# A minibinder against a DksA/TraR zinc finger protein

The target was the zinc finger DksA/TraR C4-type domain-containing protein.

Target sequence: MENKEIDFEYFKDKLKKEEERLISELKTVGRINPDNPNDWEPTPGEKDDGTADPNDFADGIEEYEENTAILKQLEIELNEVKKALERIEKGTYGICEVSNEPIEKERLEAYPAASTCKKHAQ

Starting binder: DDPLSREAKRMIRRLRKKGPRMRKLAMHFHIFTKAKPGSEKADAVANILQRLVAEYLGSDPPNRPLIKEFGALLERVERRRARLAAQ

Computed backbone of the complex, before any changes:
């Protein structure tokens, strides 16, 4: 079933702006893997030159773990945005991938990358 | 130990008990409260939290009251931290 009231160009613009925003945020906690440009890796903790101060060492580990968690969430969101842009290109945007029924307009306004309706959102 | 900080700690504990989505909110909120106010990291995590709240309000009806309560608290914490960053 096709959602004939969805303005693909409106949502394409929103998704492209969101993609740029997510990439900017990824750069705060990670960097592109130089050997695999589609892969991000977390930024290590601040200054790891082997100082003996246990507090500085523990702070570095905690920061790395935090940056890893942030990066993982941002990569999930970026992948969802990229998949939504692909669905626009294929003409299937706005159709729940589980039920094949239209995704609610209010859900798409709040979450343009949604691939499922509210009932099948996990 | 001020009242807003106590509310934040209580909210984190409540969220941790309510399943994977709420634990994800709790995890990022904890990171947010520890990050330096006004830093790029704090801004990125605040943005993650806002996006998760918006998604979960639509996709997690059983937790909607808790998500609304969390959203209101997040807004209050963001305002205080914005004031601290401006100093």
């Amino acid at each position: 079933m096709e959602n004939k009231e969805i303005d693909f160009e409106y949502f394409k613009d929103k998704l492209k702006k969101e993609e740029e925003r997510l990439i900017s945020e990824l750069k705060t906690v990670g960097r592109i893997n130089p050997d695999n440009p589609n892969d991000w890796e977390p930024t290590p903790g601040e200054k790891d030159d082997g100082t003996a101060d246990p507090n500085d060492f523990a702070d570095g580990i905690e920061e790395y773990e935090e940056n890893t968690a942030i990066l993982k969430q941002l990569e999930i969101e970026l992948n969802e945005v990229k998949k939504a842009l692909e669905r626009i290109e294929k003409g299937t945007y706005g159709i729940c991938e589980v039920s094949n029924e239209p995704i609610e307009k209010e859900r798409l306004e709040a979450y343009p990358a949604a691939s499922t309706c509210k009932k099948h959102a996990q | 130990d001020d009242p807003l900080s106590r509310e934040a700690k209580r909210m984190i504990r409540r969220l941790r008990k309510k399943g994977p989505r709420m634990r994800k909110l709790a995890m990022h909120f904890h990171i947010f409260t520890k990050a330096k106010p006004g830093s790029e990291k704090a801004d990125a995590v605040a943005n993650i939290l806002q996006r998760l709240v918006a998604e979960y309000l639509g996709s997690d009806p059983p937790n909607r009251p808790l998500i609304k309560e969390f959203g209101a608290l997040l807004e209050r914490v963001e305002r205080r931290r914005a004031r601290l960053a401006a100093q």

All structures and binding outcomes described here were predicted by computation, and none was measured.

## The acidic cluster and the neighboring Q73

The first variant, R51->I in the binder's third helix, was predicted to bind far worse than the starting design. R51 had formed salt bridges with the target's E18, E25 and E77 and lain against E77. Isoleucine has neither the charge nor the reach to serve these glutamates, which probably explained why the variant could not be placed reliably on the target. R51 was kept.

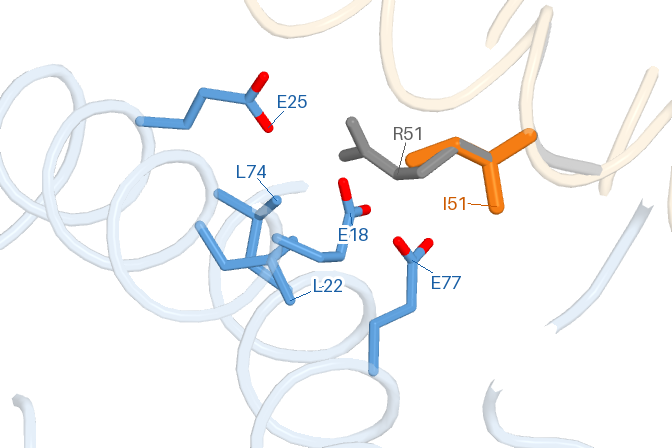
R51->I laid onto the earlier pose near target E18, E25 and E77, with the old side chain gray, the new one orange and target residues blue. Here and below, any dashes link polar atoms that lie close in one sampled model; only those that persist from model to model count as bonds in the text.

The substitution K24->L, in the binder's second helix, was computed to stabilize binding, and this became the best design so far. K24 had donated a hydrogen bond to the target's Q73, whereas leucine only grazed that residue. The contacts did not explain the gain, although an exposed hydrogen bond is often worth little because water competes for it.

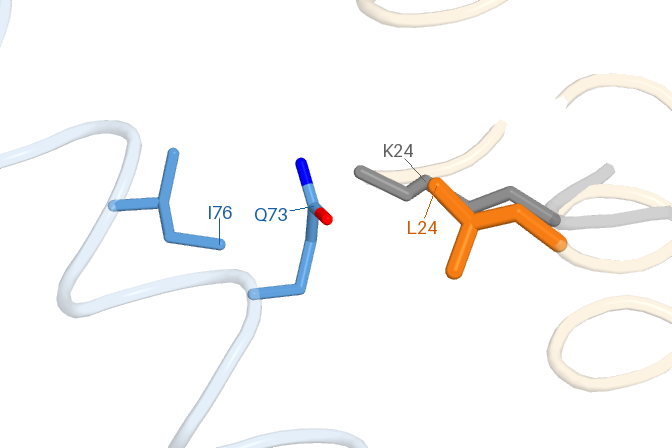
K24->L beside target Q73 and I76.

## The surface around A110

When G58->W was introduced, the modelled complex was about as tight as before. Glycine, late in the third helix, had scarcely reached the target's R107 and K118, while tryptophan rested against E106 and A110. The added surface brought no evident benefit, and G58 stayed.

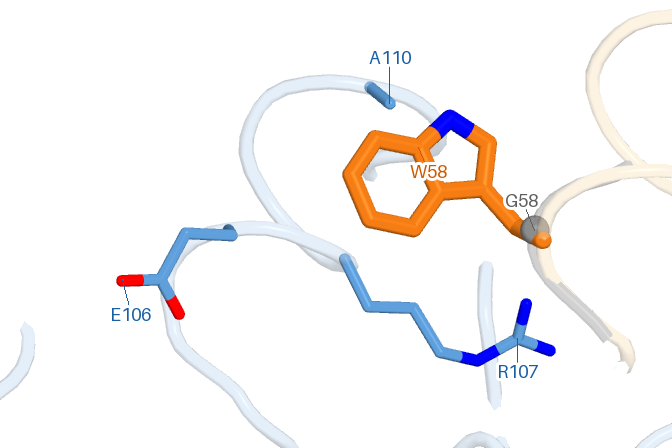
G58->W with target E106, R107 and A110.

## The face bearing E25 and I70

The pair A44->H/V45->Y made the binder far inferior to the best design so far in predicted binding. A44 had sat against the target's E25 and V45 against its I70, and with both enlarged no dependable complex emerged. The rings may have crowded closely apposed helices, but neither could be blamed alone. Both were dropped.

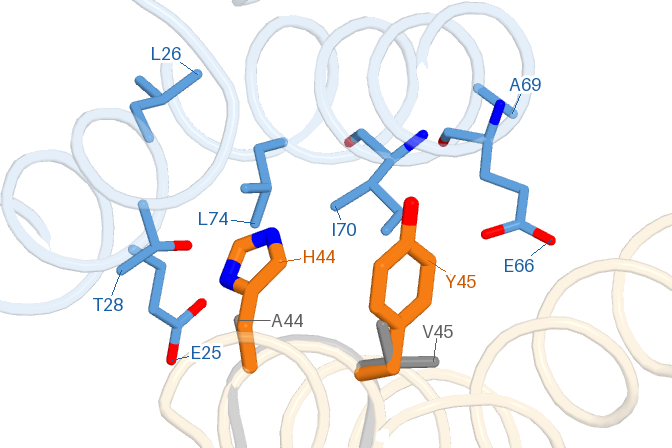
A44->H/V45->Y superimposed on the earlier pose, near target E25, T28, I70 and L74.

For R51->Y, the computed verdict was a strong destabilization of binding. Arginine had bridged the target's E18, E25 and E77 despite the like charge of the target's R21 nearby, whereas the tyrosine variant found no convincing placement. With an aliphatic and an aromatic replacement both faring badly, a long, positively charged side chain seemed to be what mattered, and R51 remained.

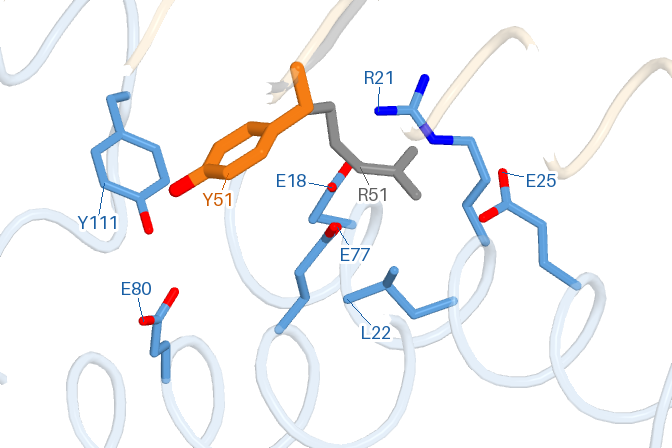
R51->Y overlaid on the earlier pose, among target E18, R21, E25 and E77.

## The patch around R107

With G58->V, the predicted complex was tighter, and this variant became the best design so far. Where glycine had made only glancing contact, valine packed against the target's R107 and A110, and its backbone accepted a hydrogen bond from R107. The binder's S59 gained a hydrogen bond to R107 as well. A compact side chain apparently settled against this arginine in a way that tryptophan had not.

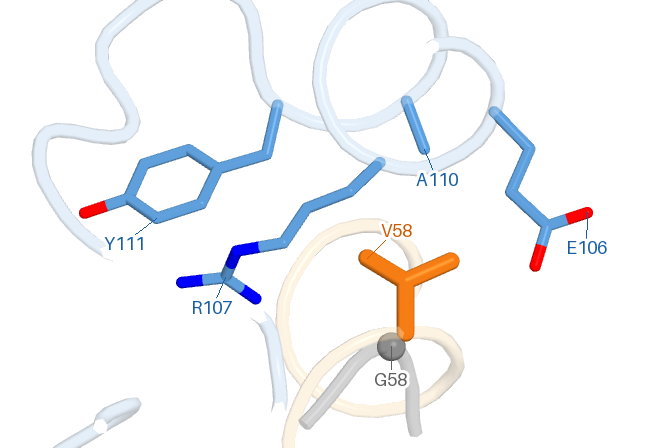
G58->V with target E106, R107, A110 and Y111.

In modelled binding, S59->W left the binder far behind the best design so far. Tryptophan exchanged serine's hydrogen bond to the target's R107 for packing against R107, Y111, A121 and Q122. The binder's V58 meanwhile lost its backbone hydrogen bond and its contact with A110. The bulky indole may have pushed this end of the helix out of position despite touching more of the target, and it was not retained.

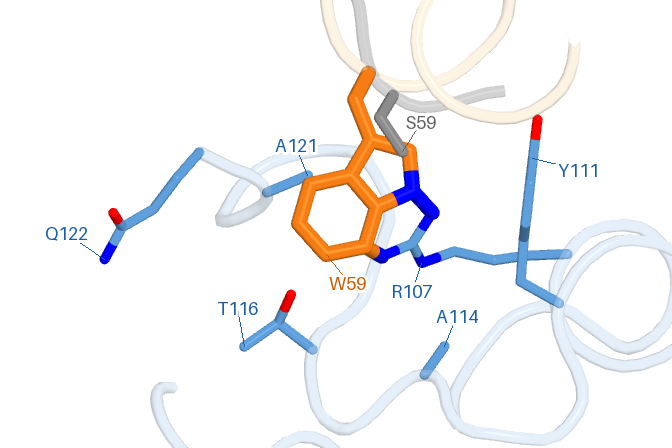
S59->W among target R107, Y111, A121 and Q122.

## The hydrophobic center at I70 and L74

The variant D43->K/I48->M was computed to be roughly neutral for binding. Binder position 43 had no lasting target contact with either charge, while methionine kept isoleucine's contacts with the target's Q73 and L74 and added I70. Elsewhere on the binder, H28 reached I70 and E55 formed a salt bridge with R107, but N47 stopped packing against E25 and V58 lost its backbone hydrogen bond. Gains and losses may have cancelled, and the pair was set aside.

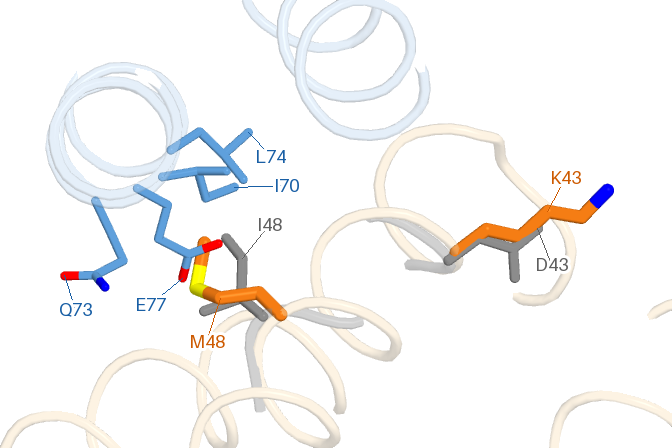
D43->K/I48->M with target I70, Q73, L74 and E77.

When A44->I/I48->W was introduced, the predicted complex was far weaker. I44 extended alanine's contact with the target's E25 to T28 and L74, but W48 touched only Q73, giving up L74. The binder's N47 lost its hydrogen bond and packing with E25, and V58 its hydrogen bond to R107. Added bulk plausibly shifted the third helix, though the two effects could not be separated. Neither substitution was kept.

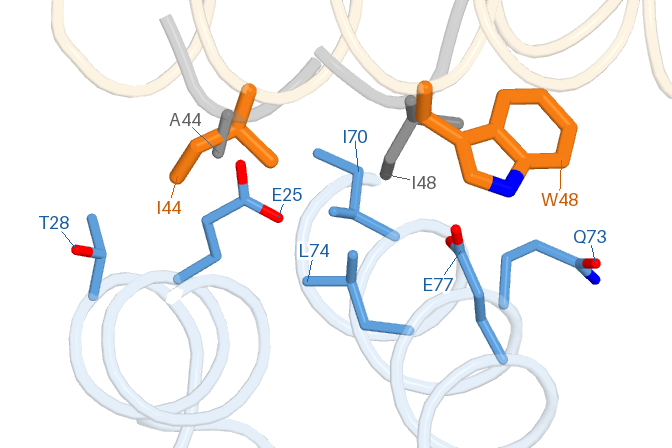
A44->I/I48->W near target E25, T28, Q73 and L74.

On its own, I48->P gave a binder expected to be far inferior to the best design so far. Isoleucine had lain against the target's Q73 and L74, whereas the proline variant had no trustworthy bound arrangement and was discarded. Proline lacks the amide hydrogen needed within a helix, so it probably distorted the segment carrying much of the interface.

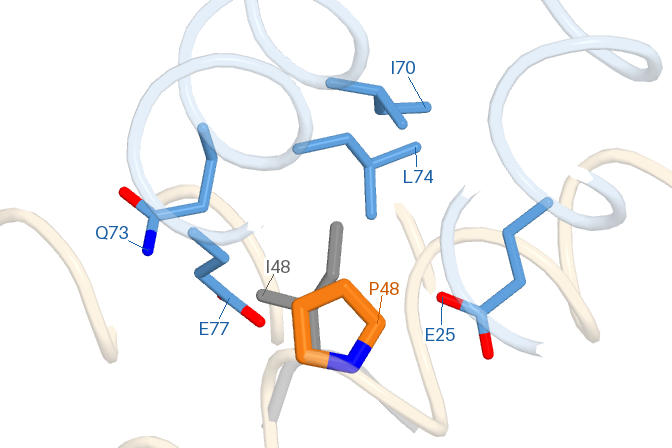
I48->P laid onto the earlier pose, facing target I70, Q73 and L74.

## The polar edge at E66 and T28

The substitution K41->R was essentially neutral for predicted binding. Arginine preserved the salt bridge to the target's E66 and the hydrogen bond to N67, although lysine's packing against I70 disappeared. Either cation seemed able to satisfy these polar partners, and K41 stayed.

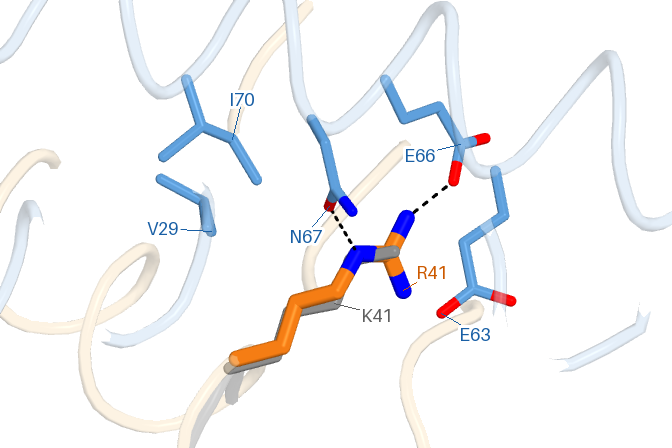
K41->R with target E66, N67 and I70.

With E40->R, the modelled complex was hardly different in strength. Both side chains leaned on the target's T28, suggesting that this contact was indifferent to charge. E40 was retained.

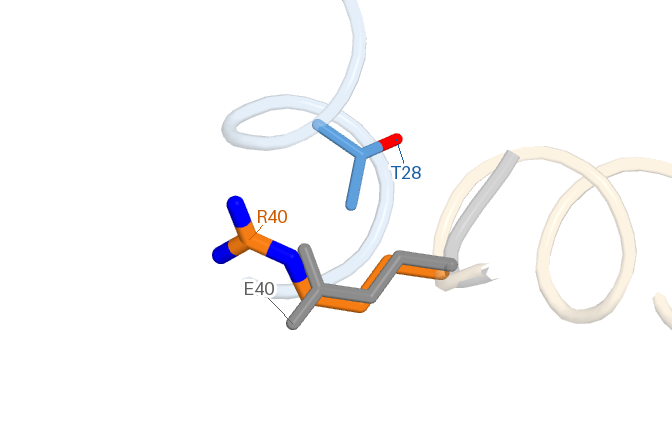
E40->R beside target T28.

## From the center to the loop bearing K118

Together, I48->M/S59->I made the binder superior in predicted binding, and both were carried forward in the best design so far. M48 again added the target's I70 to Q73 and L74, while I59 traded serine's hydrogen bond for packing against R107, K118 and A121. The binder's H28 gained contact with I70, K41 with V29, and E55 formed a salt bridge with R107. N47 no longer packed against E25, and V58 lost its backbone hydrogen bond and its contact with A110.

Because methionine had been neutral alongside D43->K, I59 or the combination may have supplied the gain, but no variant isolated it. The same hydrogen bonds to R107 had been lost with S59->W, so that setback more likely reflected tryptophan's size or shape.

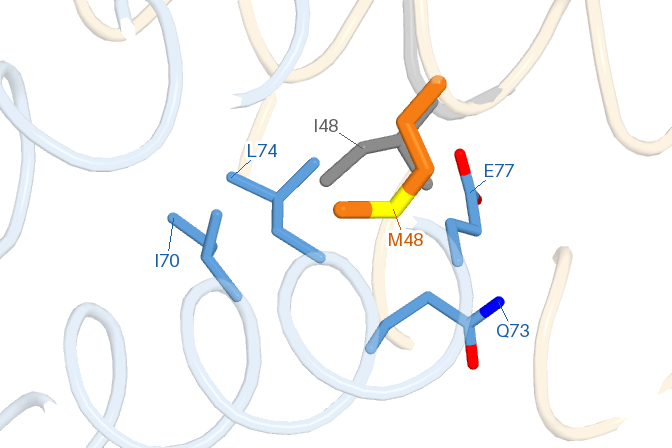
I48->M against target I70, Q73, L74 and E77.

## The rim at T28 and E62

For E40->S, the computed effect on binding was about neutral. Serine still touched the target's T28, although the binder's K41 lost contact with V29. Side-chain length seemed to matter as little as charge at position 40, and the substitution was not adopted.

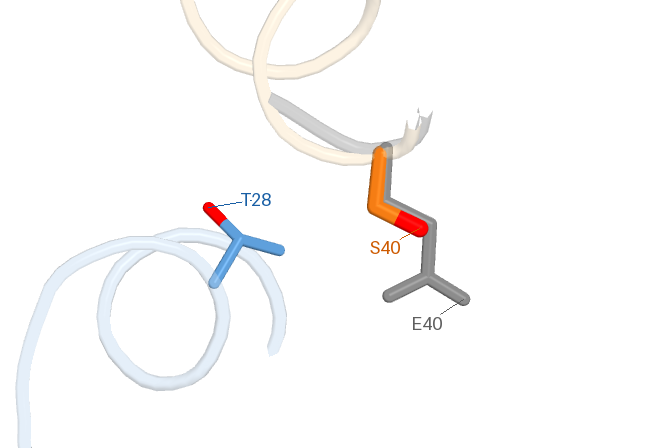
E40->S next to target T28.

When K34->Y/E40->S was introduced, the predicted complex was about as tight as that of the best design so far. K34 had formed salt bridges with the target's E62 and E66, while tyrosine made no persistent contact. S40 again met T28, and the binder's K41 again lost V29. The salt bridges of K34 apparently contributed little, perhaps because water screened them. The pair was not carried forward.

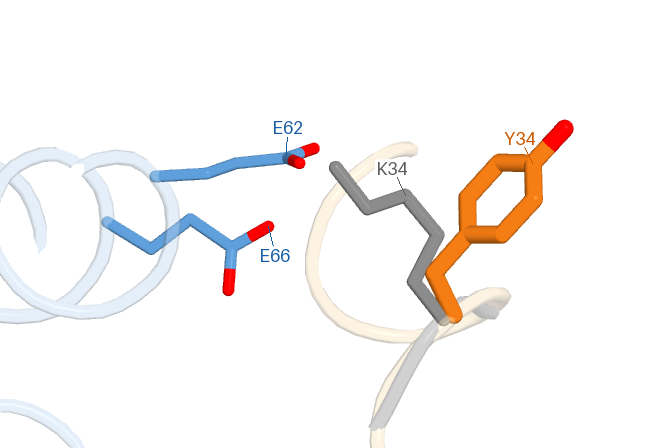
K34->Y near target E62 and E66.

## The two binder helices around I70

The pair I31->N/M48->Y made the binder inferior to the best design so far in modelled binding, and was rejected. N31 kept isoleucine's contact with the target's E66 but lost I70. Y48 retained I70 and Q73, hydrogen-bonded to Q73 and reached E77 in place of L74. The binder's N47 gained packing against the target's R21, and R51 against E77 and Y111, but R51 lost its salt bridge to E18, H28 its contact with I70, and K41 its contact with V29. Poorer cover of I70 and L74 may have outweighed the additions, though neither substitution was tested alone.

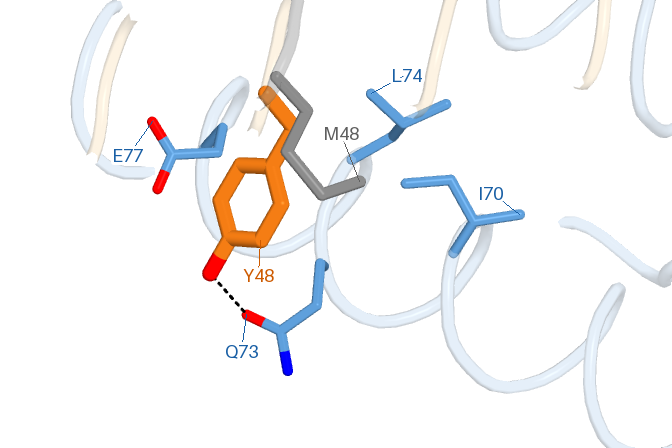
M48->Y with target I70, Q73, L74 and E77.

## The interface as a whole

The best design overall carried K24->L/I48->M/G58->V/S59->I. It was predicted to bind far better than the start, with a confidently modelled interface.

Final binder: DDPLSREAKRMIRRLRKKGPRMRLLAMHFHIFTKAKPGSEKADAVANMLQRLVAEYLVIDPPNRPLIKEFGALLERVERRRARLAAQ

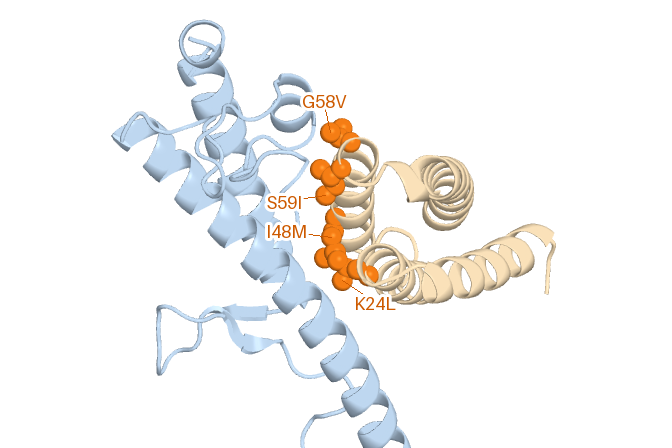
The whole final complex, with the target pale blue, the binder pale orange and side chains that differ from the start as orange spheres.

The predictions favored an arginine at binder position 51, facing the target's E18, E25 and E77, beside a closely fitted center over I70, Q73 and L74. On the binder, that center comprised H28, I31, V45 and an aliphatic methionine or isoleucine at 48, with a small A44 against E25. They also favored medium-sized hydrophobic residues near the target's R107, namely valine at 58 and, together with M48, isoleucine at 59. Leucine was preferred to lysine at 24. Position 41 accepted either lysine or arginine opposite E66 and N67, while 34 and 40 tolerated the changes tried.

The predictions argued against uncharged replacements for R51, proline at 48 and tryptophan at 59. They also disfavored every combination that placed an aromatic ring at 45 or 48, where a close fit appeared to count for more than added bulk.